Target, the KfrA N-terminal DNA-binding domain-containing protein from Burkholderiales: MTNQYPEVLARLRTDISLTVERLHAGTSPSEIANGLLAQGLTTMEIVIVFREATGASIRDLKGFGQWWSERGVTDRDAFDSWAAKAFLQ

Starting antibody Fv, with heavy (HC) and light (LC) chains each numbered sequentially: VH: QVQLVQSGAEVKKPGASVKVSCKASGYSITDGIINWVRQAPGQGLEWMGLISPKFGMTNYAQKLQGRVTMTTDTSTSTAYMELRSLRSDDTAVYYCARSSGKTSFAYWGQGTLVTVSS VL: DIQMTQSPSSLSASVGDRVTITCKASQNIVTVLGWYQQKPGKAPKRLIYSFSNLDSGVPSRFSGSGSGTEFTLTISNLQPEDFATYYCQQSNIKTSTFGQGTKLEIK

Predicted starting complex, target first:
């Protein structure tokens, strides 16, 4: 079986790097996540982007799906408060 | 136009502390992450740590854990870096660096020389 | 901890030359890699962010490339103002590491 994770990271490199830069500039996680969805990333790909951009563990990102629908994050304040505690600390 | 203005040079004895300030001029509070970087004479750049008041986040270089504290005063758009228990190998120019509206490390302060000698 | 190693440590070149500076990482870099220029007595200036994007006002003779563990800064048509020390830098939102620097001197 082929390990696809390195291929996924290569495909997502631009999204990961821009997410790092946007977070450095203070862009909210909800705005970033919804933007990635609008670009066609799957929920799992968006989680991977945040994992790599922040160094957070998968365990710390488990709550991601709690806020997520097919339209992305709609309660942005709640998501952003959770995200700050979960993976920006 | 954003400018970062740091406090002036300091001379300290071993065991003392130093607190360097970094003020953004011409602008109100930014949401961006503030990084601190130092450079010993004739040496390269060494990342010290970062602070984000928006995200409630601080992270320090492992080498400096326990000796460094980074804070902000958002009302004055000023970041601070305090280094305690100074040693002679802490002699360096200390820089702050801030993000622009889009990207990290876009703006750098002019540097603050801290000399630690007996 | 990611280590960043630059090569060469120094080089001499003439105005008009094309030079390449290499930065190697101890692990794959999937986040960001930047390039900085520093002249004596001055703060560093960013040249390149996110691997290959030129910062505002940086001449197009500067370019960045690379992936994985190996990255390059290329300076074409070297100008007198380009003689400086250059640093690569990797970061994510929590940590950052600089290379040890490459000094570019006039021949």
């Amino acid at each position: 079986m082929t390990n696809q994770y390195p291929e996924v990271l290569a495909r997502l490199r631009t999204d990961i790097s821009l997410t790092v830069e946007r977070l450095h500039a203070g862009t909210s996680p909800s705005e970033i996540a919804n933007g990635l969805l609008a670009q066609g990333l799957t929920t799992m790909e968006i989680v991977i982007v945040f994992r790599e951009a922040t160094g957070a563990s998968i365990r710390d990102l488990k709550g991601f799906g709690q806020w997520w629908s097919e339209r992305g994050v709609t309660d942005r304040d709640a998501f952003d408060s959770w995200a700050a505690k979960a993976f920006l600390q | 136009q954003v400018q970062l203005v740091q406090s002036g040079a300091e001379v300290k004895k071993p065991g003392a502390s130093v607190k360097v300030s970094c003020k953004a001029s011409g602008y109100s509070i930014t949401d961006g992450i503030i990084n601190w970087v130092r450079q010993a004479p004739g040496q390269g750049l060494e990342w010290m740590g970062l602070i984000s008041p928006k995200f409630g986040m601080t992270n320090y270089a492992q080498k400096l854990q326990g000796r460094v504290t980074m804070t902000t005063d958002t009302s004055t758009s000023t970041a601070y870096m305090e280094l305690r228990s100074l040693r002679s190998d802490d002699t360096a120019v200390y820089y702050c660096a801030r993000s622009s509206g889009k990207t990290s490390f876009a703006y750098w302060g002019q540097g603050t020389l801290v000399t630690v000698s007996s | 901890d990611i280590q960043m190693t630059q090569s060469p440590s120094s080089l001499s070149a003439s105005v008009g030359d094309r030079v390449t500076i290499t930065c190697k990482a101890s692990q794959n870099i999937v986040t960001v890699l930047g390039w900085y220029q520093q002249k004596p007595g001055k703060a560093p200036k960013r040249l390149i962010y996110s691997f290959s994007n030129l910062d505002s006002g940086v001449p197009s003779r500067f370019s960045g490339s690379g992936s994985g563990t190996e990255f390059t800064l290329t300076i074409s048509n070297l100008q007198p103002e380009d003689f400086a020390t250059y640093y690569c830098q990797q970061s994510n939102i929590k940590t950052s590491t600089f290379g040890q620097g490459t000094k570019l001197e006039i021949k």

All structures and effects on binding described here are a prediction model's estimates, and none has been measured.

## Candidate 1

What happens when HC Phe55Trp and LC Val32Tyr enter the starting sequence?

The candidate is predicted to bind far worse. HC Phe55, in CDR-H2, rests against target Leu23, Gly26 and Leu88, and LC Val32, in CDR-L1, against target Ser17, Val20 and Glu21. Larger rings may crowd these sites, but no reliable pose emerges to show it.

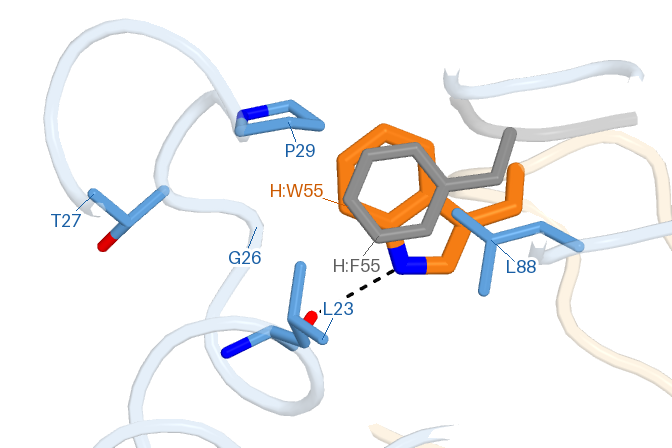
HC Phe55Trp near target Leu23, Gly26 and Leu88, with the old side chain gray, the new one orange and target residues blue. These views use one predicted model apiece and draw its polar contacts as dashes; the discussion ignores those that don't recur across predictions.

## Candidate 2

How does HC Phe55Tyr fare alongside HC Lys102Tyr?

The pair is predicted to impair binding severely. HC Tyr55 adds a hydroxyl at a largely nonpolar site, while HC Lys102, in CDR-H3, only grazes target Glu21, Arg22 and Ala25. With the pose uncertain, the cause stays open.

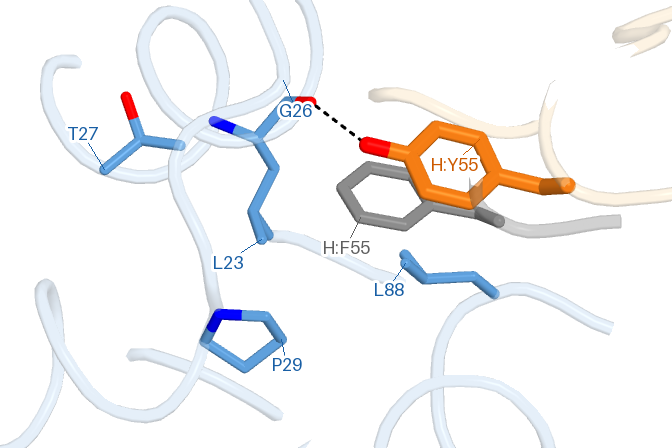
HC Phe55Tyr near target Leu23, Gly26 and Leu88.

## Candidate 3

What about HC Lys102Val with LC Phe51Ile?

This is a large predicted loss, with no dependable pose. The substitutions remove a positive charge near target Glu21 and a CDR-L2 ring that lies against target Arg13. Either could matter.

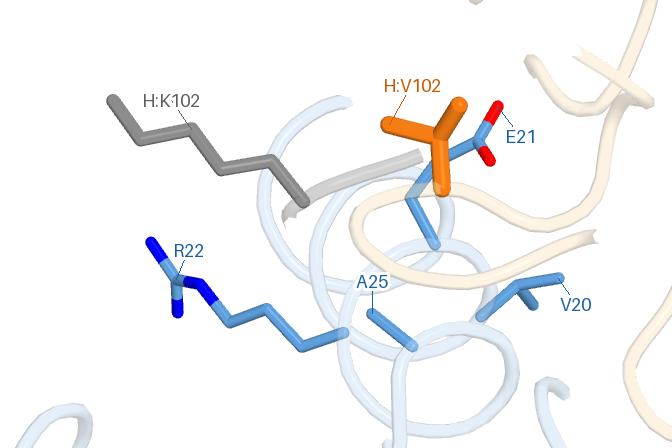
HC Lys102Val, laid onto the earlier pose, near target Glu21, Arg22 and Ala25.

## Candidate 4

What if HC Phe55Tyr is paired with LC Val30Ala?

The result is far inferior by the score. HC Tyr55 trades packing on target Leu23, Gly26 and Leu88 for contact with Ala84 and a hydrogen bond to the Thr27 backbone. The shorter LC Ala30 keeps target Leu9 but loses Glu52. The new bond may not repay the lost packing.

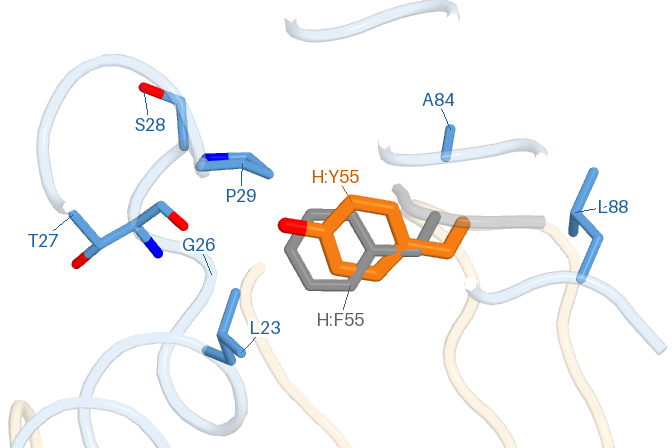
HC Phe55Tyr among target Leu23, Thr27, Ala84 and Leu88.

## Candidate 5

What do HC Thr103Lys and LC Ile93Tyr do together?

They are predicted to improve binding greatly, and this becomes the parent sequence. LC Tyr93, in CDR-L3, retains isoleucine's packing on target Leu23, Thr54 and Leu88 and its backbone bond with Ala53. It also hydrogen-bonds to target His24 through its own backbone, and to the backbone of Leu88. Tyrosine plausibly suits a nonpolar patch with a polar rim.

HC Lys103 gives up threonine's contact with target Glu21, which now forms a salt bridge with LC Arg46. Neither substitution can be credited alone.

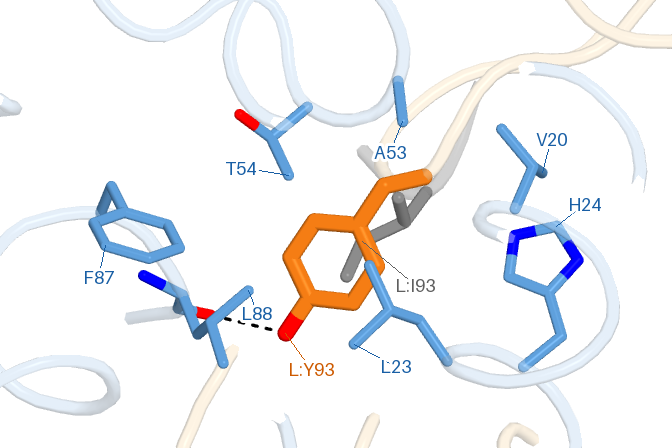
LC Ile93Tyr among target Leu23, His24, Thr54 and Leu88.

## Candidate 6

How does the new parent sequence respond to LC Thr31Ile and LC Tyr49His?

They are predicted to be tolerated, with little change, and are not carried forward. LC Ile31 merely brushes target Val20, where threonine packs. In the framework, LC His49 hydrogen-bonds to target Glu21, which tyrosine hardly reaches. The two effects may cancel.

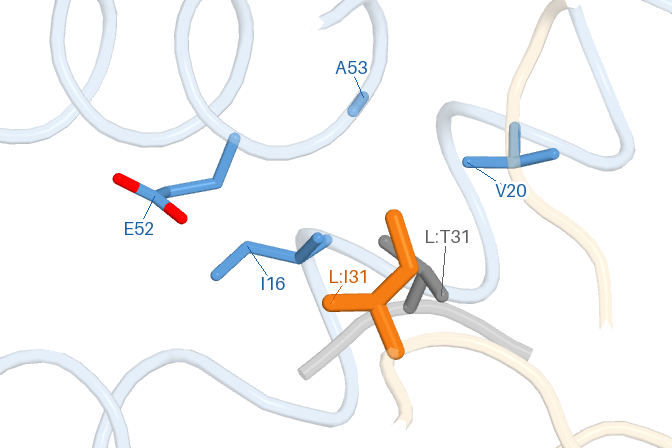
LC Thr31Ile near target Ile16, Val20 and Glu52.

## Candidate 7

What follows from HC Gly32Arg and LC Lys94Tyr?

Binding is predicted to be much worse, and the pose is unresolved. HC Gly32 sits at the edge of target His24, Ala25 and Gly26, where arginine may lack room. Tyrosine replaces an LC lysine that hydrogen-bonds to the backbone of target Gln89.

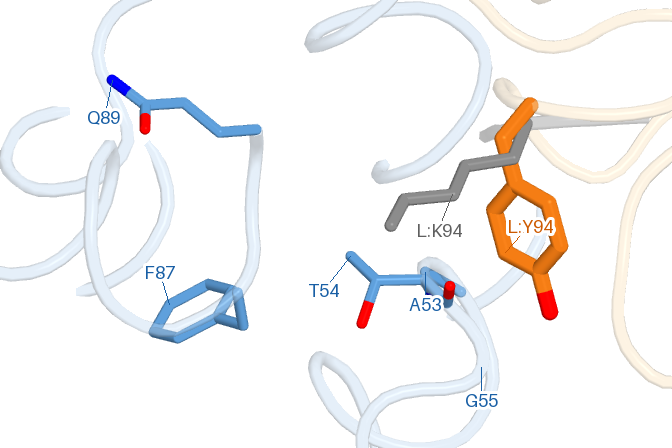
LC Lys94Tyr, laid onto the earlier pose, near target Thr54, Phe87 and Gln89.

## Candidate 8

Where do HC Asp31Gly and LC Asn92Phe lead?

They lead to a large predicted loss and no trustworthy pose. Both original residues bond through their backbones, HC Asp31 to target Gly26 and LC Asn92 to target His24. Glycine's flexibility or phenylalanine's bulk could unsettle those bonds.

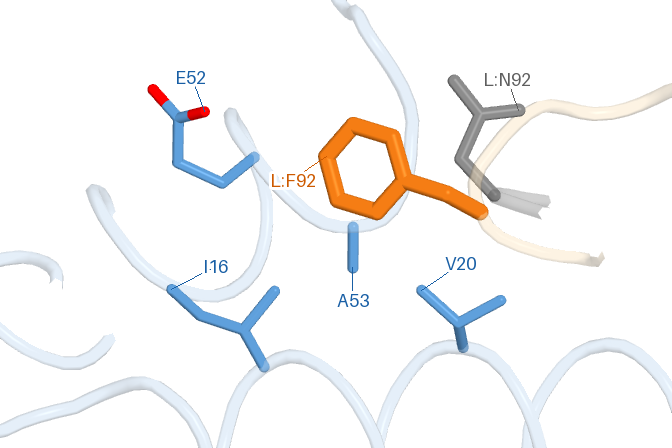
LC Asn92Phe near target Val20, Glu52 and Ala53.

## Candidate 9

And HC Ser104His with LC Asn92Leu?

This combination is predicted to be very damaging. HC His104 packs on target Glu21 and His24 but loses serine's hydrogen bond to Glu21. LC Leu92 keeps its backbone bond and adds contact with target Ala53, while HC Phe55 slips off target Leu23 and Leu88. The added bulk seems to displace useful contacts.

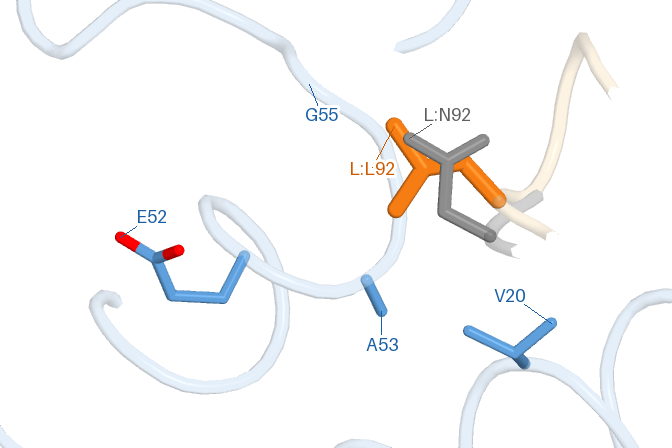
LC Asn92Leu near target Val20, Glu52 and Ala53.

## Candidate 10

What is the effect of LC Phe51Ser and LC Tyr93Val?

The candidate is far inferior by the score. LC Ser51 loses the ring's packing on target Arg13 and Ser17, and the LC Gly66 backbone bond to Arg13 disappears. LC Val93 still touches target Leu23 and Thr54 but no longer reaches Leu88 or bonds to His24. Both side chains may be too short.

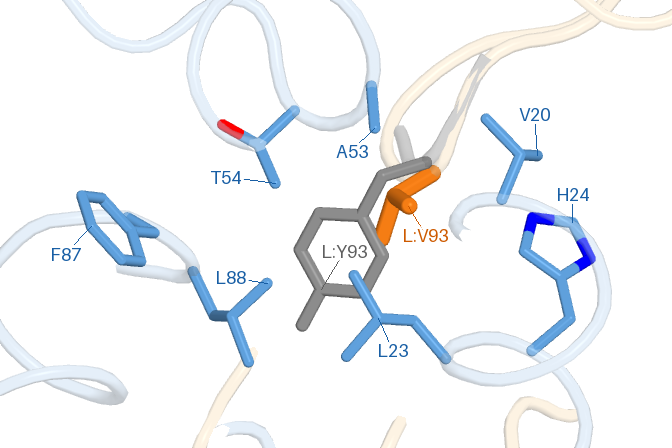
LC Tyr93Val among target Val20, Leu23, Thr54 and Leu88.

## Candidate 11

How do the neighbors HC Phe55Ile and HC Gly56Asp perform?

They are predicted to impair binding sharply, leaving no credible pose. Branched isoleucine may not cover target Leu23, Gly26, Pro29 and Leu88 as the flat ring does. Aspartate could stiffen the loop and place an unwelcome negative charge near the target's C-terminal Gln89.

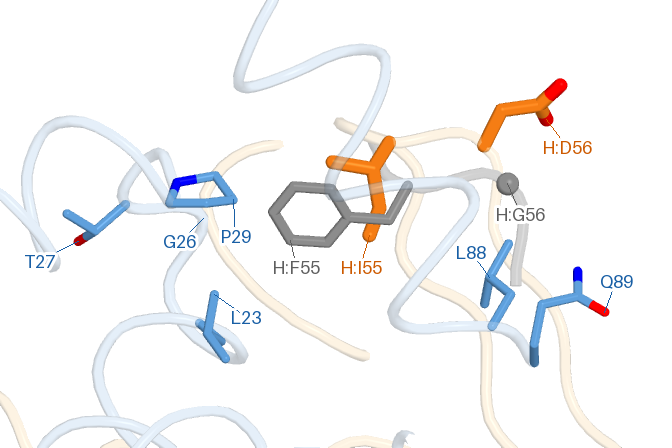
HC Phe55Ile and HC Gly56Asp near target Leu23, Pro29, Leu88 and Gln89.

## Candidate 12

What comes of HC Asp31Ile with HC Phe55Met?

A large predicted loss results. HC Ile31 lacks the backbone bond to target Gly26. HC Met55 keeps target Pro29 and reaches Ala84 but leaves Leu23, Gly26 and Leu88, suggesting that a nonpolar side chain also needs the appropriate shape. The LC Arg46 salt bridge goes too.

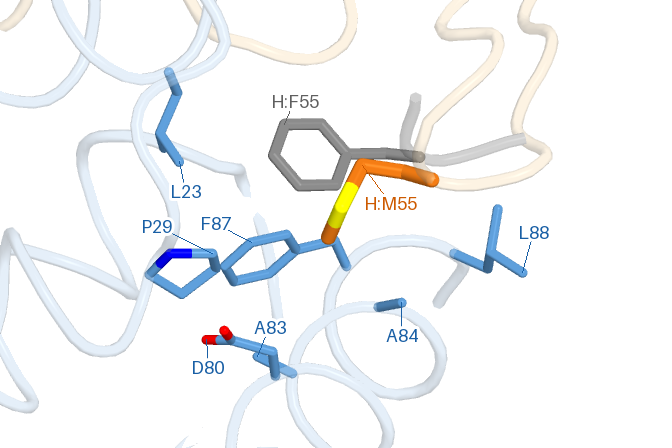
HC Phe55Met among target Leu23, Pro29, Ala84 and Leu88.

## Candidate 13

How do HC Ile33Val and LC Asn92Ser compare with the parent sequence?

They are predicted to be advantageous, and both join the parent sequence. HC Val33, in CDR-H1, preserves the packing and backbone bond with target His24, and LC Ser92 preserves its own backbone bond there. Smaller side chains might ease the fit, but these unchanged contacts do not explain the gain.

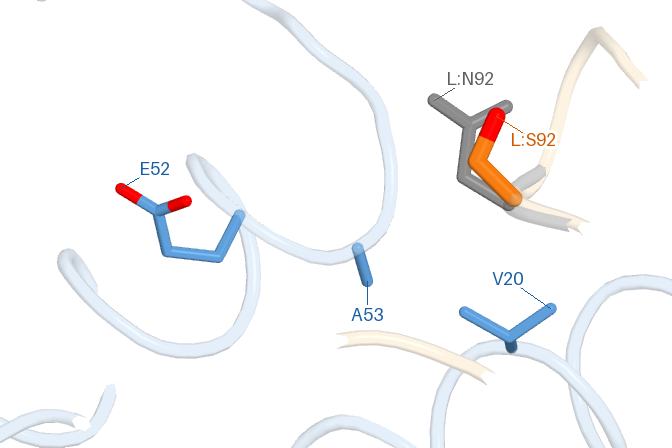
LC Asn92Ser near target Val20, Glu52 and Ala53.

## Candidate 14

What do HC Met57Ser and LC Ser92Trp bring?

The candidate is predicted to bind far worse, and it adopts a different pose. HC Ser57 bonds to target His24, abandoning methionine's packing on Leu88 and Gln89. LC Trp92 moves from target His24 to Arg22, Ile32, Gly35, Leu36 and Gln39, perhaps because the original site cannot house it.

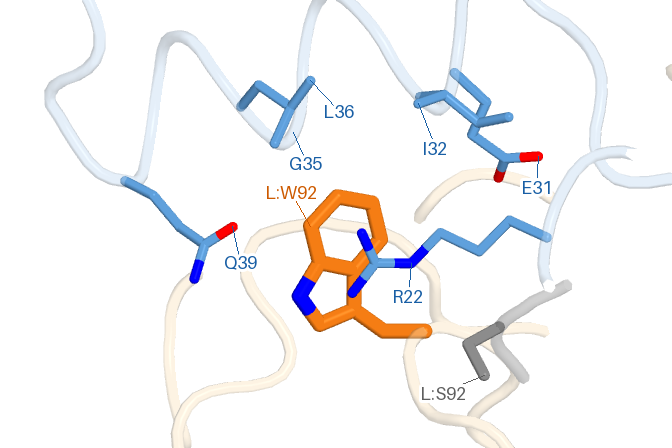
LC Ser92Trp, with the old binder laid onto the new pose, near target Arg22, Ile32 and Leu36.

## Candidate 15

What if the reversal HC Val33Ile accompanies HC Lys54Asn?

The pair is inferior by the score. HC Ile33 makes the same contacts with target His24 as valine. The shorter HC Asn54 loses lysine's packing and hydrogen bond at target Gly26, and HC Phe55 loses Gly26 too. That points toward the lysine substitution, without isolating it.

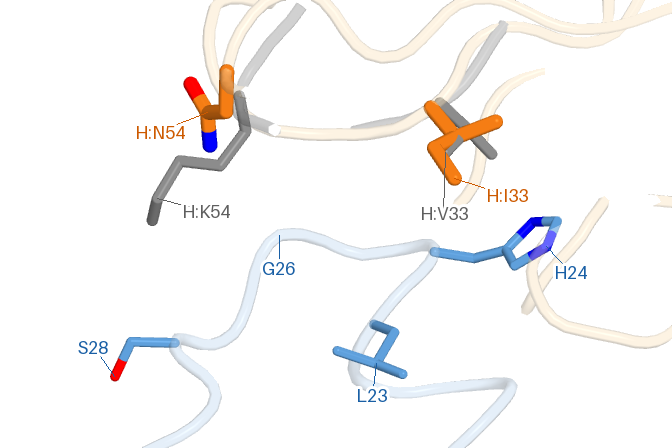
HC Val33Ile and HC Lys54Asn near target His24 and Gly26.

## Candidate 16

How do LC Phe51Tyr and LC Tyr93His turn out?

They are predicted to be highly damaging. LC Tyr51 only skims target Arg13. LC His93 keeps target Leu23 and Thr54 and bonds to the Phe87 backbone, but loses Leu88 and Ala53. HC Val33 also shifts from target His24 to Ala25, so these similar rings seem to alter the wider fit.

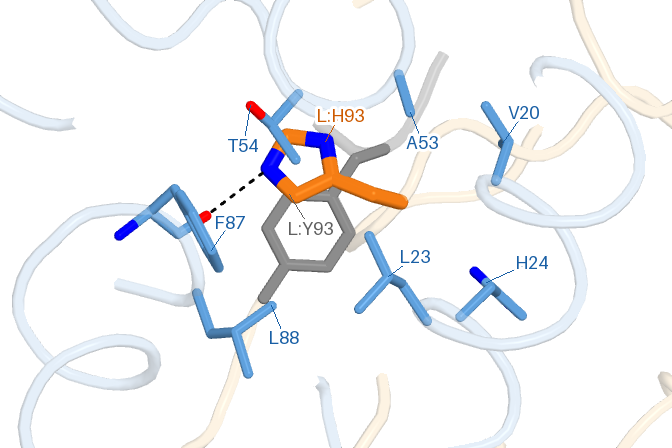
LC Tyr93His among target Leu23, His24, Phe87 and Leu88.

## Candidate 17

What happens with HC Val33Pro and HC Phe55Leu?

Predicted binding is much worse, with no convincing pose. Proline has no backbone NH and could disrupt HC Val33's bond with target His24. Leucine removes the ring spanning target Leu23, Gly26, Pro29 and Leu88.

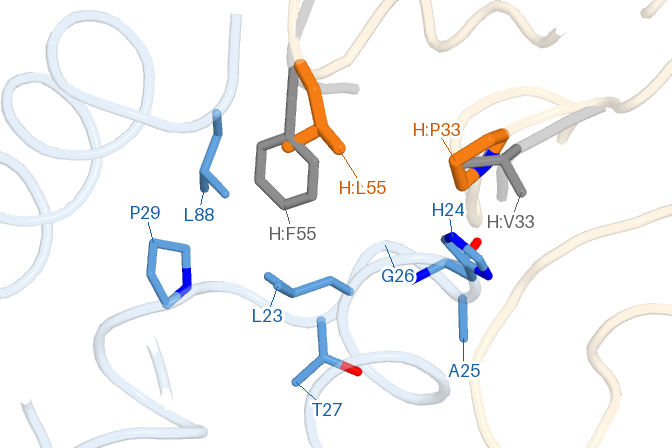
HC Val33Pro and HC Phe55Leu, laid onto the earlier pose, near target Leu23, His24 and Leu88.

## What the target wants

Candidate 13 is the best overall. It carries HC Ile33Val, HC Thr103Lys, LC Asn92Ser and LC Ile93Tyr, has a confidently modelled interface, and is predicted to bind far better than the start.

Its sequence is: VH: QVQLVQSGAEVKKPGASVKVSCKASGYSITDGVINWVRQAPGQGLEWMGLISPKFGMTNYAQKLQGRVTMTTDTSTSTAYMELRSLRSDDTAVYYCARSSGKKSFAYWGQGTLVTVSS VL: DIQMTQSPSSLSASVGDRVTITCKASQNIVTVLGWYQQKPGKAPKRLIYSFSNLDSGVPSRFSGSGSGTEFTLTISNLQPEDFATYYCQQSSYKTSTFGQGTKLEIK

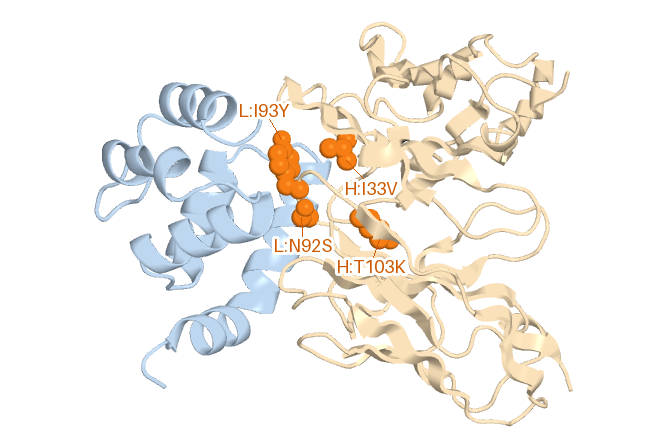
The final complex, with the target pale blue, the binder pale orange and the side chains that differ from the start as orange spheres.

Substitutions always come in pairs here, so preferences at single positions are inferences. The predictions favor aromatic rings on the target's Leu23 and Leu88 patch, supplied by HC Phe55 and LC Tyr93 and supported by HC Met57. They also favor LC Phe51 against target Arg13, and the compact LC Val30, Thr31 and Val32 along the helix bearing target Leu9, Ser17 and Val20.

Around target His24, the favored residues are small: HC Val33 and LC Ser92, both bonding through their backbones. Target Glu21 is paired with the HC Ser104 hydroxyl and the positive LC Arg46, and the target Gly26 backbone with the long HC Lys54.

The predictions disfavor replacing HC Phe55 or LC Phe51, even with tyrosine, shrinking LC Tyr93, and putting bulky nonpolar side chains at LC position 92. Every candidate that does so is a large predicted loss.